# Reshaping a minibinder against a CBS domain-containing protein

The starting design is a helical minibinder of 82 residues that rests its third and fourth helices against a CBS domain-containing protein from Thermococcus. Every structure and every effect on binding described here is computed rather than measured.

Target sequence: MSRDRPPKERPKLNILKLSKMPIRLVMEKNFLRLSPDDKIEKLIKELEHQTCAVVTDDDGKLLGLISIDEIINLVIPPSDYILVGLDAIKEAHFDWDRPVSDIMNPRPIILSPNDSLGYALEMMLETGIKQFPVVDKKKTVLGTFSAQSIVRILRVFVR

Starting binder sequence: SMSKERLREIAEELFDLEAEGKYEEVRELAEKTTEENPKLKDAIAQAVEIAEFFLSDGEEVSEEEYEYHINMLVSTLEDALQ

Predicted complex (target, then binder):
Amino acid sequence: MSRDRPPKERPKLNILKLSKMPIRLVMEKNFLRLSPDDKIEKLIKELEHQTCAVVTDDDGKLLGLISIDEIINLVIPPSDYILVGLDAIKEAHFDWDRPVSDIMNPRPIILSPNDSLGYALEMMLETGIKQFPVVDKKKTVLGTFSAQSIVRILRVFVR
Amino acid sequence: SMSKERLREIAEELFDLEAEGKYEEVRELAEKTTEENPKLKDAIAQAVEIAEFFLSDGEEVSEEEYEYHINMLVSTLEDALQ
Repeated sequence: MSRDRPPKERPKLNILKLSKMPIRLVMEKNFLRLSPDDKIEKLIKELEHQTCAVVTDDDGKLLGLISIDEIINLVIPPSDYILVGLDAIKEAHFDWDRPVSDIMNPRPIILSPNDSLGYALEMMLETGIKQFPVVDKKKTVLGTFSAQSIVRILRVFVR
Repeated sequence: SMSKERLREIAEELFDLEAEGKYEEVRELAEKTTEENPKLKDAIAQAVEIAEFFLSDGEEVSEEEYEYHINMLVSTLEDALQ
């Protein structure tokens, strides 16, 4: 055997092209949607695989977002005592009948369906926010974009 | 339910037809896929849009880029069946 051929040029992931992909093509369309009067009990029972819930009016227009940050606040009551928070869970009295509108973020940062994936990633990095409602020009919620959306995209490349 | 191999066959046919500009055959494939499993109706339409996006710049698609594109289309169809 003489010499092996030099390695052929490997195809490159076209990161620039991927960064231009509209988020409507990769967003989660099967998001958990709640009415503002829905009870926190319903949120807890129905939130399984999603990392957030979107609160909408009867027309599907955005009223708020419930992400992991809002959910953590349910189990750690507001207090002047940071260390007491974990001990306070034992003594906590949750009102599961409270409406979800009491705990939601009423002014989440939103994405538009034609925002690029690159823009959405920059927003995540700049803000530290990991879940975004995707909202059209009529304020109708079309889906959610999250860190899990990124994992689904990346899974394509580990196959 | 539909196997991953079947979804890959659909994704490959979809991408190949779209790349060849055979849009009537893409429409027929989407209808047939929806008849095969109605849960795929919106997912196949989304997969068509993704294929159009990947092909929009007119650049040649290498064999490894083809695999990435097919994997994205398969993932889109799989998500609808969960």

On binder helix 3, Q46 hydrogen-bonds to target K29 and the backbone of L25, while E49 and I50 lie against L25. F53 and F54 meet the surface around target M21. Binder E49 forms a salt bridge with target R24, as does D57, in the following loop, with K17.

On helix 4, binder E64 touches target P11, Y68 rests on F157, N71 and M72 contact V156, and D79 pairs with R152. On helix 1, binder K4 sits near the like-charged target R159.

Each trial alters the current lead, the best design so far, and is compared with it. All substitutions are in the binder.

## Trial 1: E49R

Predicted binding after E49R is worse than that of the current lead. The helix 3 glutamate pairs with target R24 and lies against L25. With arginine there, the binder cannot be placed reliably, plausibly because an attraction to R24 becomes a repulsion. The starting design remains the lead.

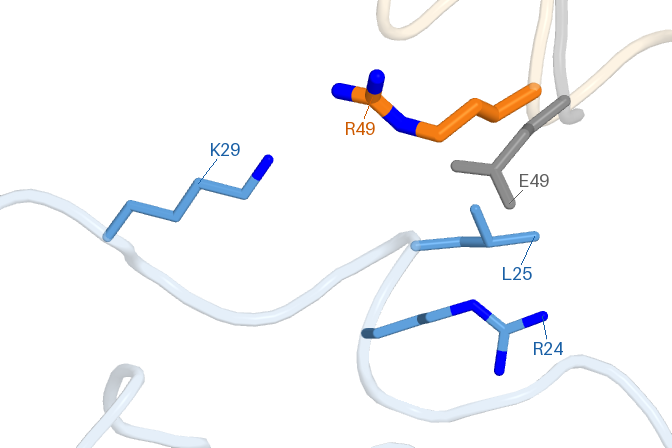
E49R near target R24, L25 and K29, with the old side chain gray, the new one orange and target residues blue. Only one of the repeated predictions is pictured each time, with dashes for its possible hydrogen bonds; the description keeps to bonds found in a majority of the models.

## Trial 2: F53L and E59A

Taken together, F53L and E59A appear to disfavor predicted binding strongly. The F53 ring lies against target K17, K20, M21 and P22, whereas loop residue E59 has no stable partner. The variant has no dependable bound position and is dropped. Leucine is hydrophobic but smaller and not flat, so poorer coverage of this patch is the likelier cause, though the pair cannot be separated.

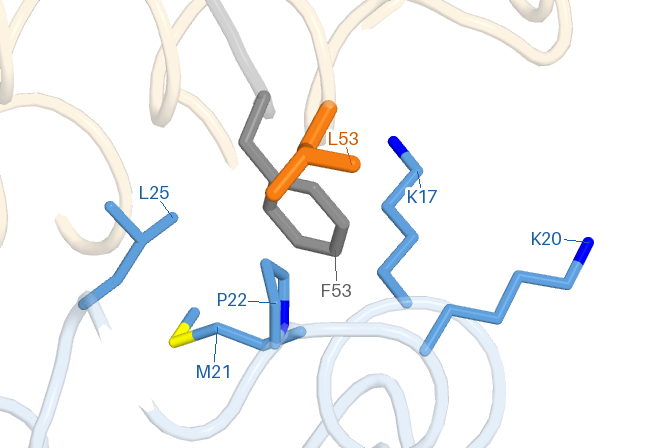
F53L beside target K17, K20, M21, P22 and L25.

## Trial 3: Q46T and Y68F

With Q46T and Y68F, the binder is predicted to bind more strongly than the current lead. Threonine keeps the hydrogen bond to target K29 and exchanges the one to the L25 backbone for packing against L25. On helix 4, Y68 rests on target F157; without its hydroxyl, the ring also reaches P11, L13 and V156. Both changes plausibly suit these nonpolar surfaces, but neither can be credited alone.

Elsewhere, binder S56 and the F53 backbone gain hydrogen bonds to target K17, and N71 moves from V156 to R159. This variant becomes the lead.

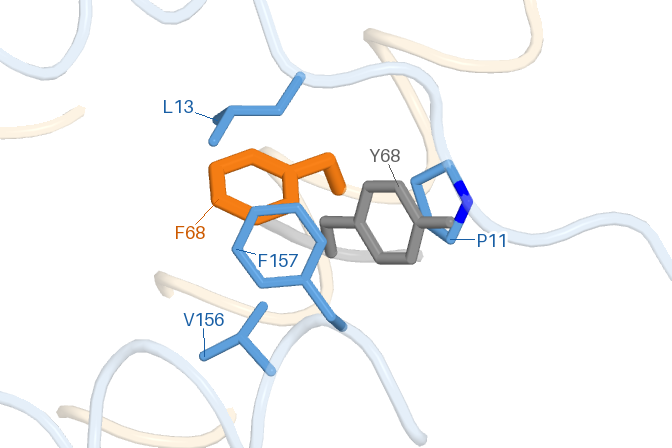
Y68F among target P11, L13, V156 and F157.

## Trial 4: F53D and E78Y

Binding after F53D and E78Y is predicted to be far worse than that of the current lead. Aspartate replaces the ring covering target M21 and P22 with a small charged group, while tyrosine removes a salt bridge from helix 4 to target R159. No reliable complex emerges. Either loss could be responsible, and both substitutions are discarded.

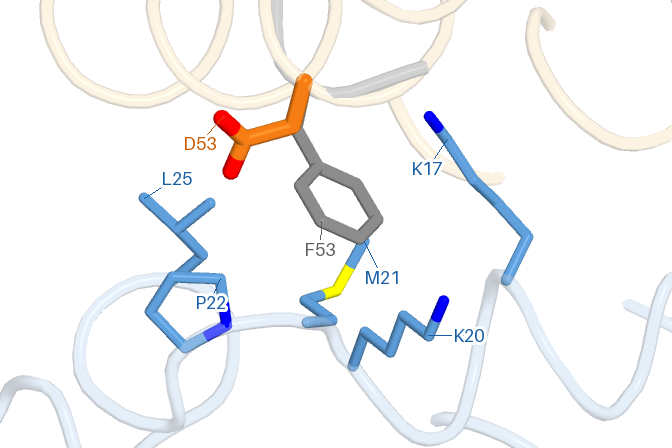
F53D near target K17, K20, M21, P22 and L25, with the variant laid onto the earlier design's pose.

## Trial 5: F53M and F54A

As a pair, F53M and F54A appear to weaken modelled binding sharply. Both phenylalanines of helix 3 touch target M21. Flexible methionine and tiny alanine probably cannot reproduce their broad surface, and the binder's placement becomes uncertain. The lead keeps both rings.

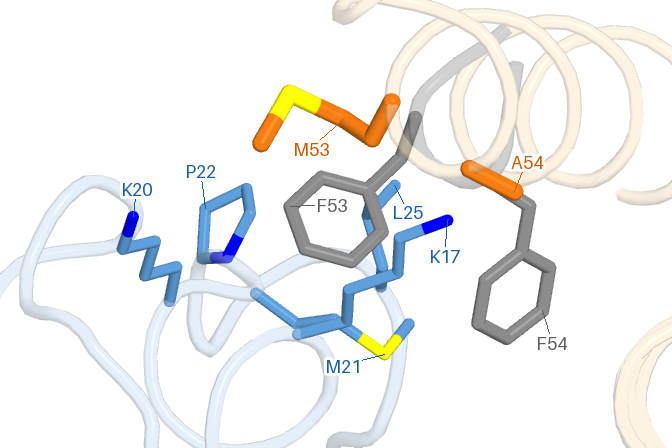
F53M and F54A beside target K17, K20, M21, P22 and L25.

## Trial 6: A80G

The A80G binder is expected to bind about as strongly as the current lead. Neither residue at this position, near the end of helix 4, makes lasting contact with the target. Glycine tends to destabilize helices, but may cost little so near the terminus. Alanine stays.

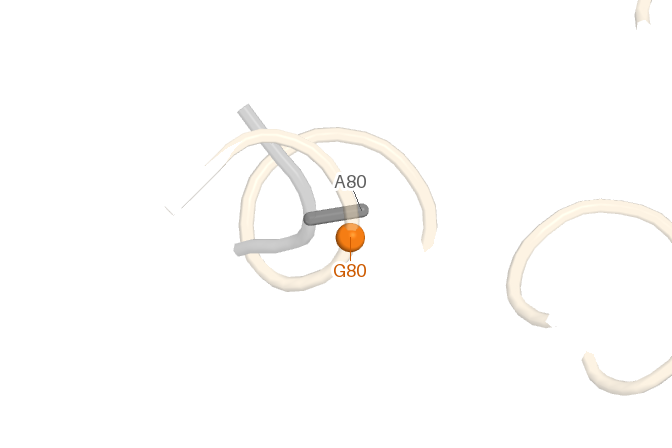
A80G, with no target residue close enough to be drawn.

## Trial 7: T46Q and E60D

After T46Q and E60D, predicted binding is worse than that of the current lead. Glutamine regains its hydrogen bond to the target L25 backbone while still touching L25 and bonding to K29, and binder F53 now reaches L25 too. Loop position 60 has no steady partner in either form. These contacts do not explain the decline, which shows that an added hydrogen bond need not improve a design. The lead is unchanged.

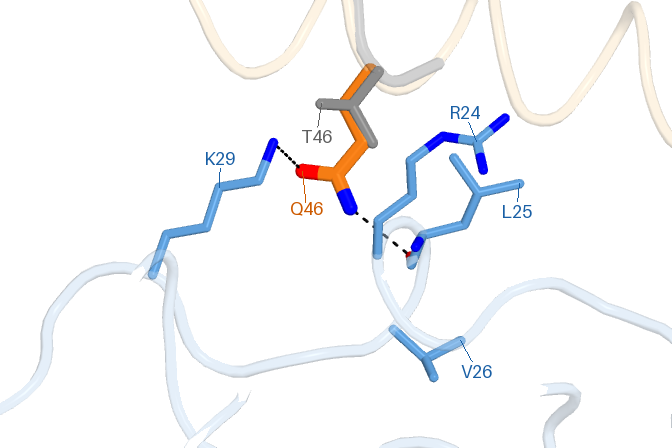
T46Q near target R24, L25, V26 and K29.

## Trial 8: I70V and S75N

Together, I70V and S75N appear neutral for predicted binding. Both lie on helix 4, where position 70 does not engage the target. S75 only grazes target V156 and R159, whereas asparagine hydrogen-bonds to the R152 backbone. Binder K4 also leaves the vicinity of R159. An exposed hydrogen bond may gain little over bonding to water, and neither substitution is kept.

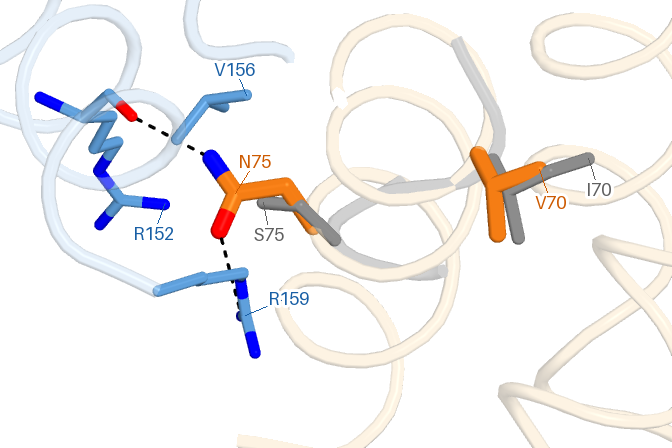
S75N and I70V, with target R152, V156 and R159.

## Trial 9: F53W and S56W

The binder carrying F53W and S56W is predicted to bind much more weakly than the current lead. Tryptophan enlarges the ring that lies along target K17, K20, M21 and P22, and also replaces the small serine bonded to K17. No trustworthy pose results, perhaps because this much bulk crowds the end of helix 3. The pair is dropped.

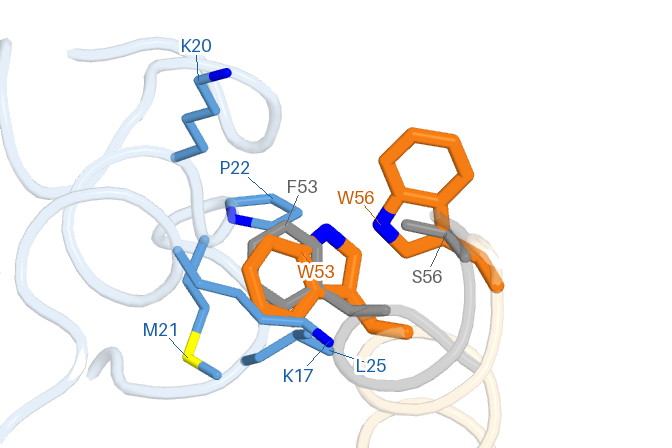
F53W and S56W beside target K17, K20, M21, P22 and L25.

## Trial 10: T46H and E63Y

Modelled binding after T46H and E63Y is worse than that of the current lead. Histidine touches target L25 and bonds to its backbone, but loses K29. On helix 4, tyrosine reaches target P6 from a previously unengaged position. The binder shifts: F53 gains contact with L25, while S56 and the F53 backbone lose their hydrogen bonds to K17.

Glutamine and histidine at position 46 both accompany a decline, suggesting that compact threonine fits better, although each comes with a second substitution. The lead stands.

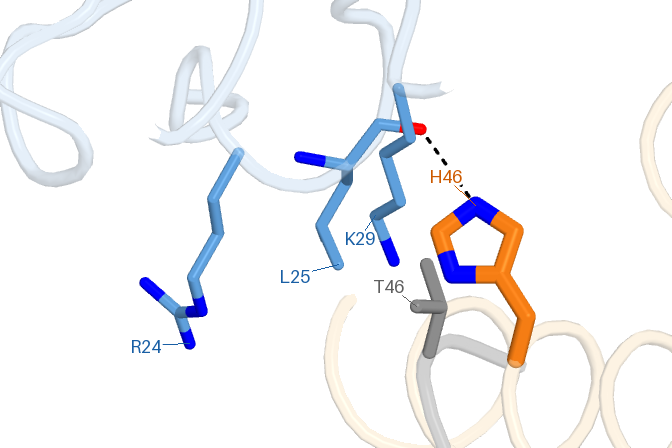
T46H near target R24, L25 and K29.

## Trial 11: F53Q and S56W

In combination, F53Q and S56W appear highly unfavorable for predicted binding. Glutamine puts a polar amide where the ring covers target M21 and P22, and tryptophan again displaces the serine bonded to K17. The binder finds no convincing position, and the variant is discarded. Since this trial shares S56W with trial 9, that substitution could account for both results.

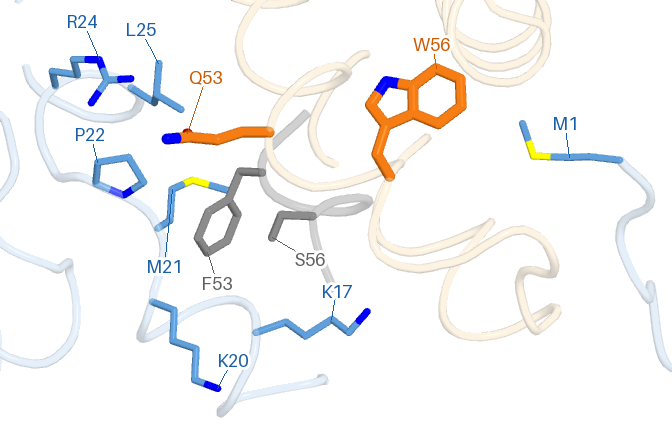
F53Q and S56W, with target M1, K17, K20, M21, P22, R24 and L25.

## Trial 12: M72F

The M72F binder is predicted to bind more strongly than the current lead. In the lead, this helix 4 methionine touches target M21 and V156. Phenylalanine keeps both and extends to V26, probably filling the hydrophobic space between them more completely. The gain comes even though binder S56 loses its hydrogen bond to K17. This variant becomes the lead.

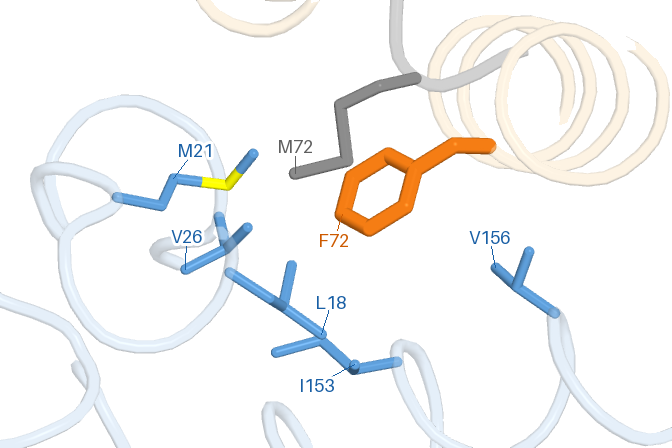
M72F among target L18, M21, V26, I153 and V156.

## Trial 13: E59L

Predicted binding after E59L is on par with that of the current lead. Neither side chain at this loop position holds on to the target. Nearby, binder S56 regains its hydrogen bond to target K17 as the F54 backbone loses one. E59L is not kept, but this tolerance points toward F53L as the damaging change in trial 2.

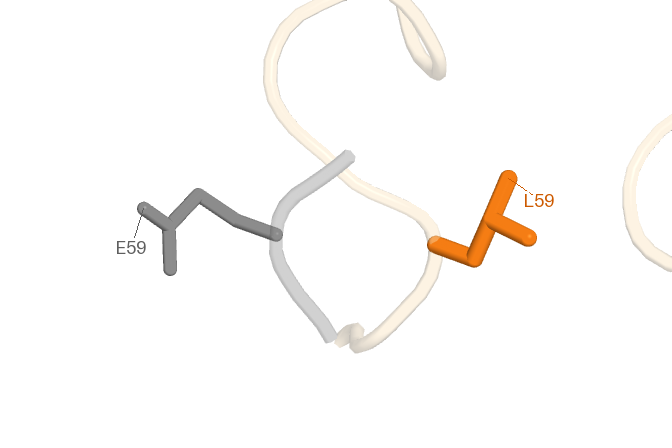
E59L, with the old binder laid onto the new pose and no target residue close enough to be drawn.

## Trial 14: K4E and F15Y

Taken as a pair, K4E and F15Y appear to favor binding in the prediction. On helix 1, glutamate turns a like-charge encounter with target R159 into a salt bridge, while position 15 remains without a steady partner. Binder S56 gains a hydrogen bond to target K17, and the F54 backbone gives one up. The charge reversal is the more evident explanation, though it is not tested alone. Both substitutions enter the lead.

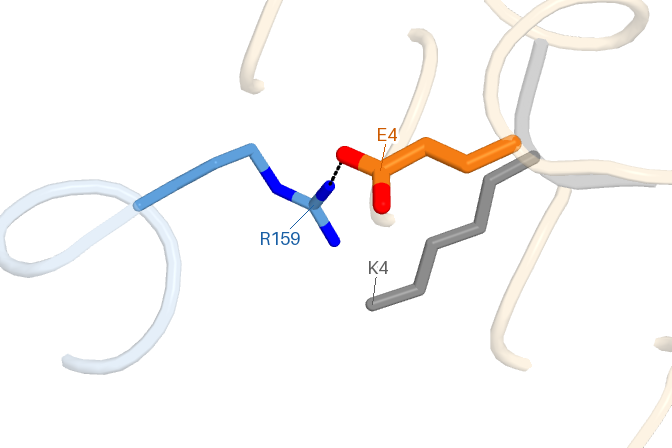
K4E beside target R159.

## Trial 15: E49R and F68W

With E49R and F68W, the binder is expected to bind far more weakly than the current lead. Arginine replaces the salt bridge to target R24 with a like-charge approach. Tryptophan keeps target F157 but trades L13 and V156 for N14 and L18, and binder S56 loses its bond to K17. E49R is already unfavorable alone in trial 1, so the share due to the larger ring is unclear. Neither is kept.

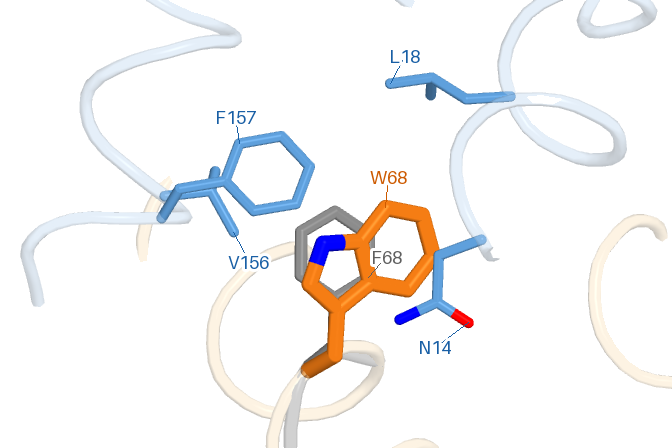
F68W near target N14, L18, V156 and F157, with the old binder laid onto the new pose.

## Trial 16: E64A

Computed binding after E64A matches that of the current lead. In the lead, this helix 4 glutamate has no persistent contact, whereas alanine touches target P11. So small a contact at the rim of the interface probably adds little, and E64 stays.

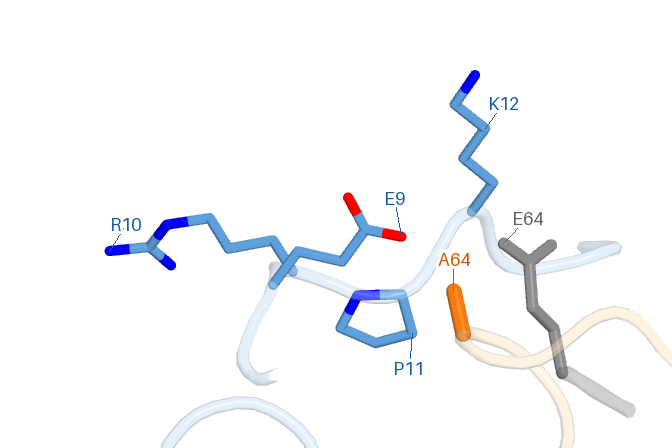
E64A near target E9, R10, P11 and K12.

## Trial 17: K41A and E60P

Together, K41A and E60P appear to leave predicted binding about the same. Position 41 on helix 3 and position 60 in the loop make no lasting target contact before or after, which probably explains why even a rigid proline is tolerated. The lead is unchanged.

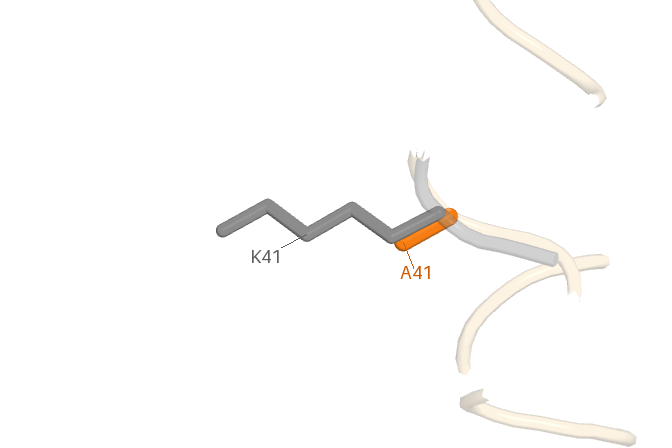
K41A, with no target residue close enough to be drawn.

## The final design

The best design is the lead from trial 14, carrying K4E, F15Y, Q46T, Y68F and M72F. It is predicted to bind far better than the starting design, and its interface is modelled with confidence.

Final binder sequence: SMSEERLREIAEELYDLEAEGKYEEVRELAEKTTEENPKLKDAIATAVEIAEFFLSDGEEVSEEEYEFHINFLVSTLEDALQ

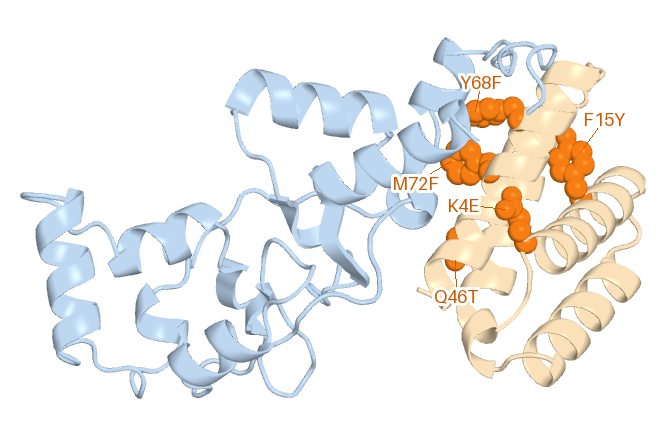
The whole final complex, with the target pale blue, the binder pale orange and side chains that differ from the start as orange spheres.

## What this target wants from a binder

The predictions favor a hydrophobic center built from phenylalanines. Binder F53 covers target M21, P22 and the adjacent K17 and K20, with F54 also on M21. F68 meets L13, V156 and F157, and F72 lies against L18, M21, V26 and V156. The evidence is most direct for F72, whose benefit is isolated. Every replacement of F53 accompanies a large predicted loss, though always alongside another substitution.

Around this center, the predictions favor acidic side chains facing the target's basic ones: binder E49 with R24, D57 with K17, D79 with R152, and E4 and E78 with R159. At position 46, compact threonine appears to suit target L25 and K29, with I50 adding to the packing on L25. Small, polar S56 bonds to K17.

The models argue against a positive charge opposite R24 and against replacing F53, and less certainly against tryptophan at 56 or 68 and larger side chains at 46. The substitutions tried at positions outside the main interface, such as 41, 59, 70 and 80, offer no predicted gain.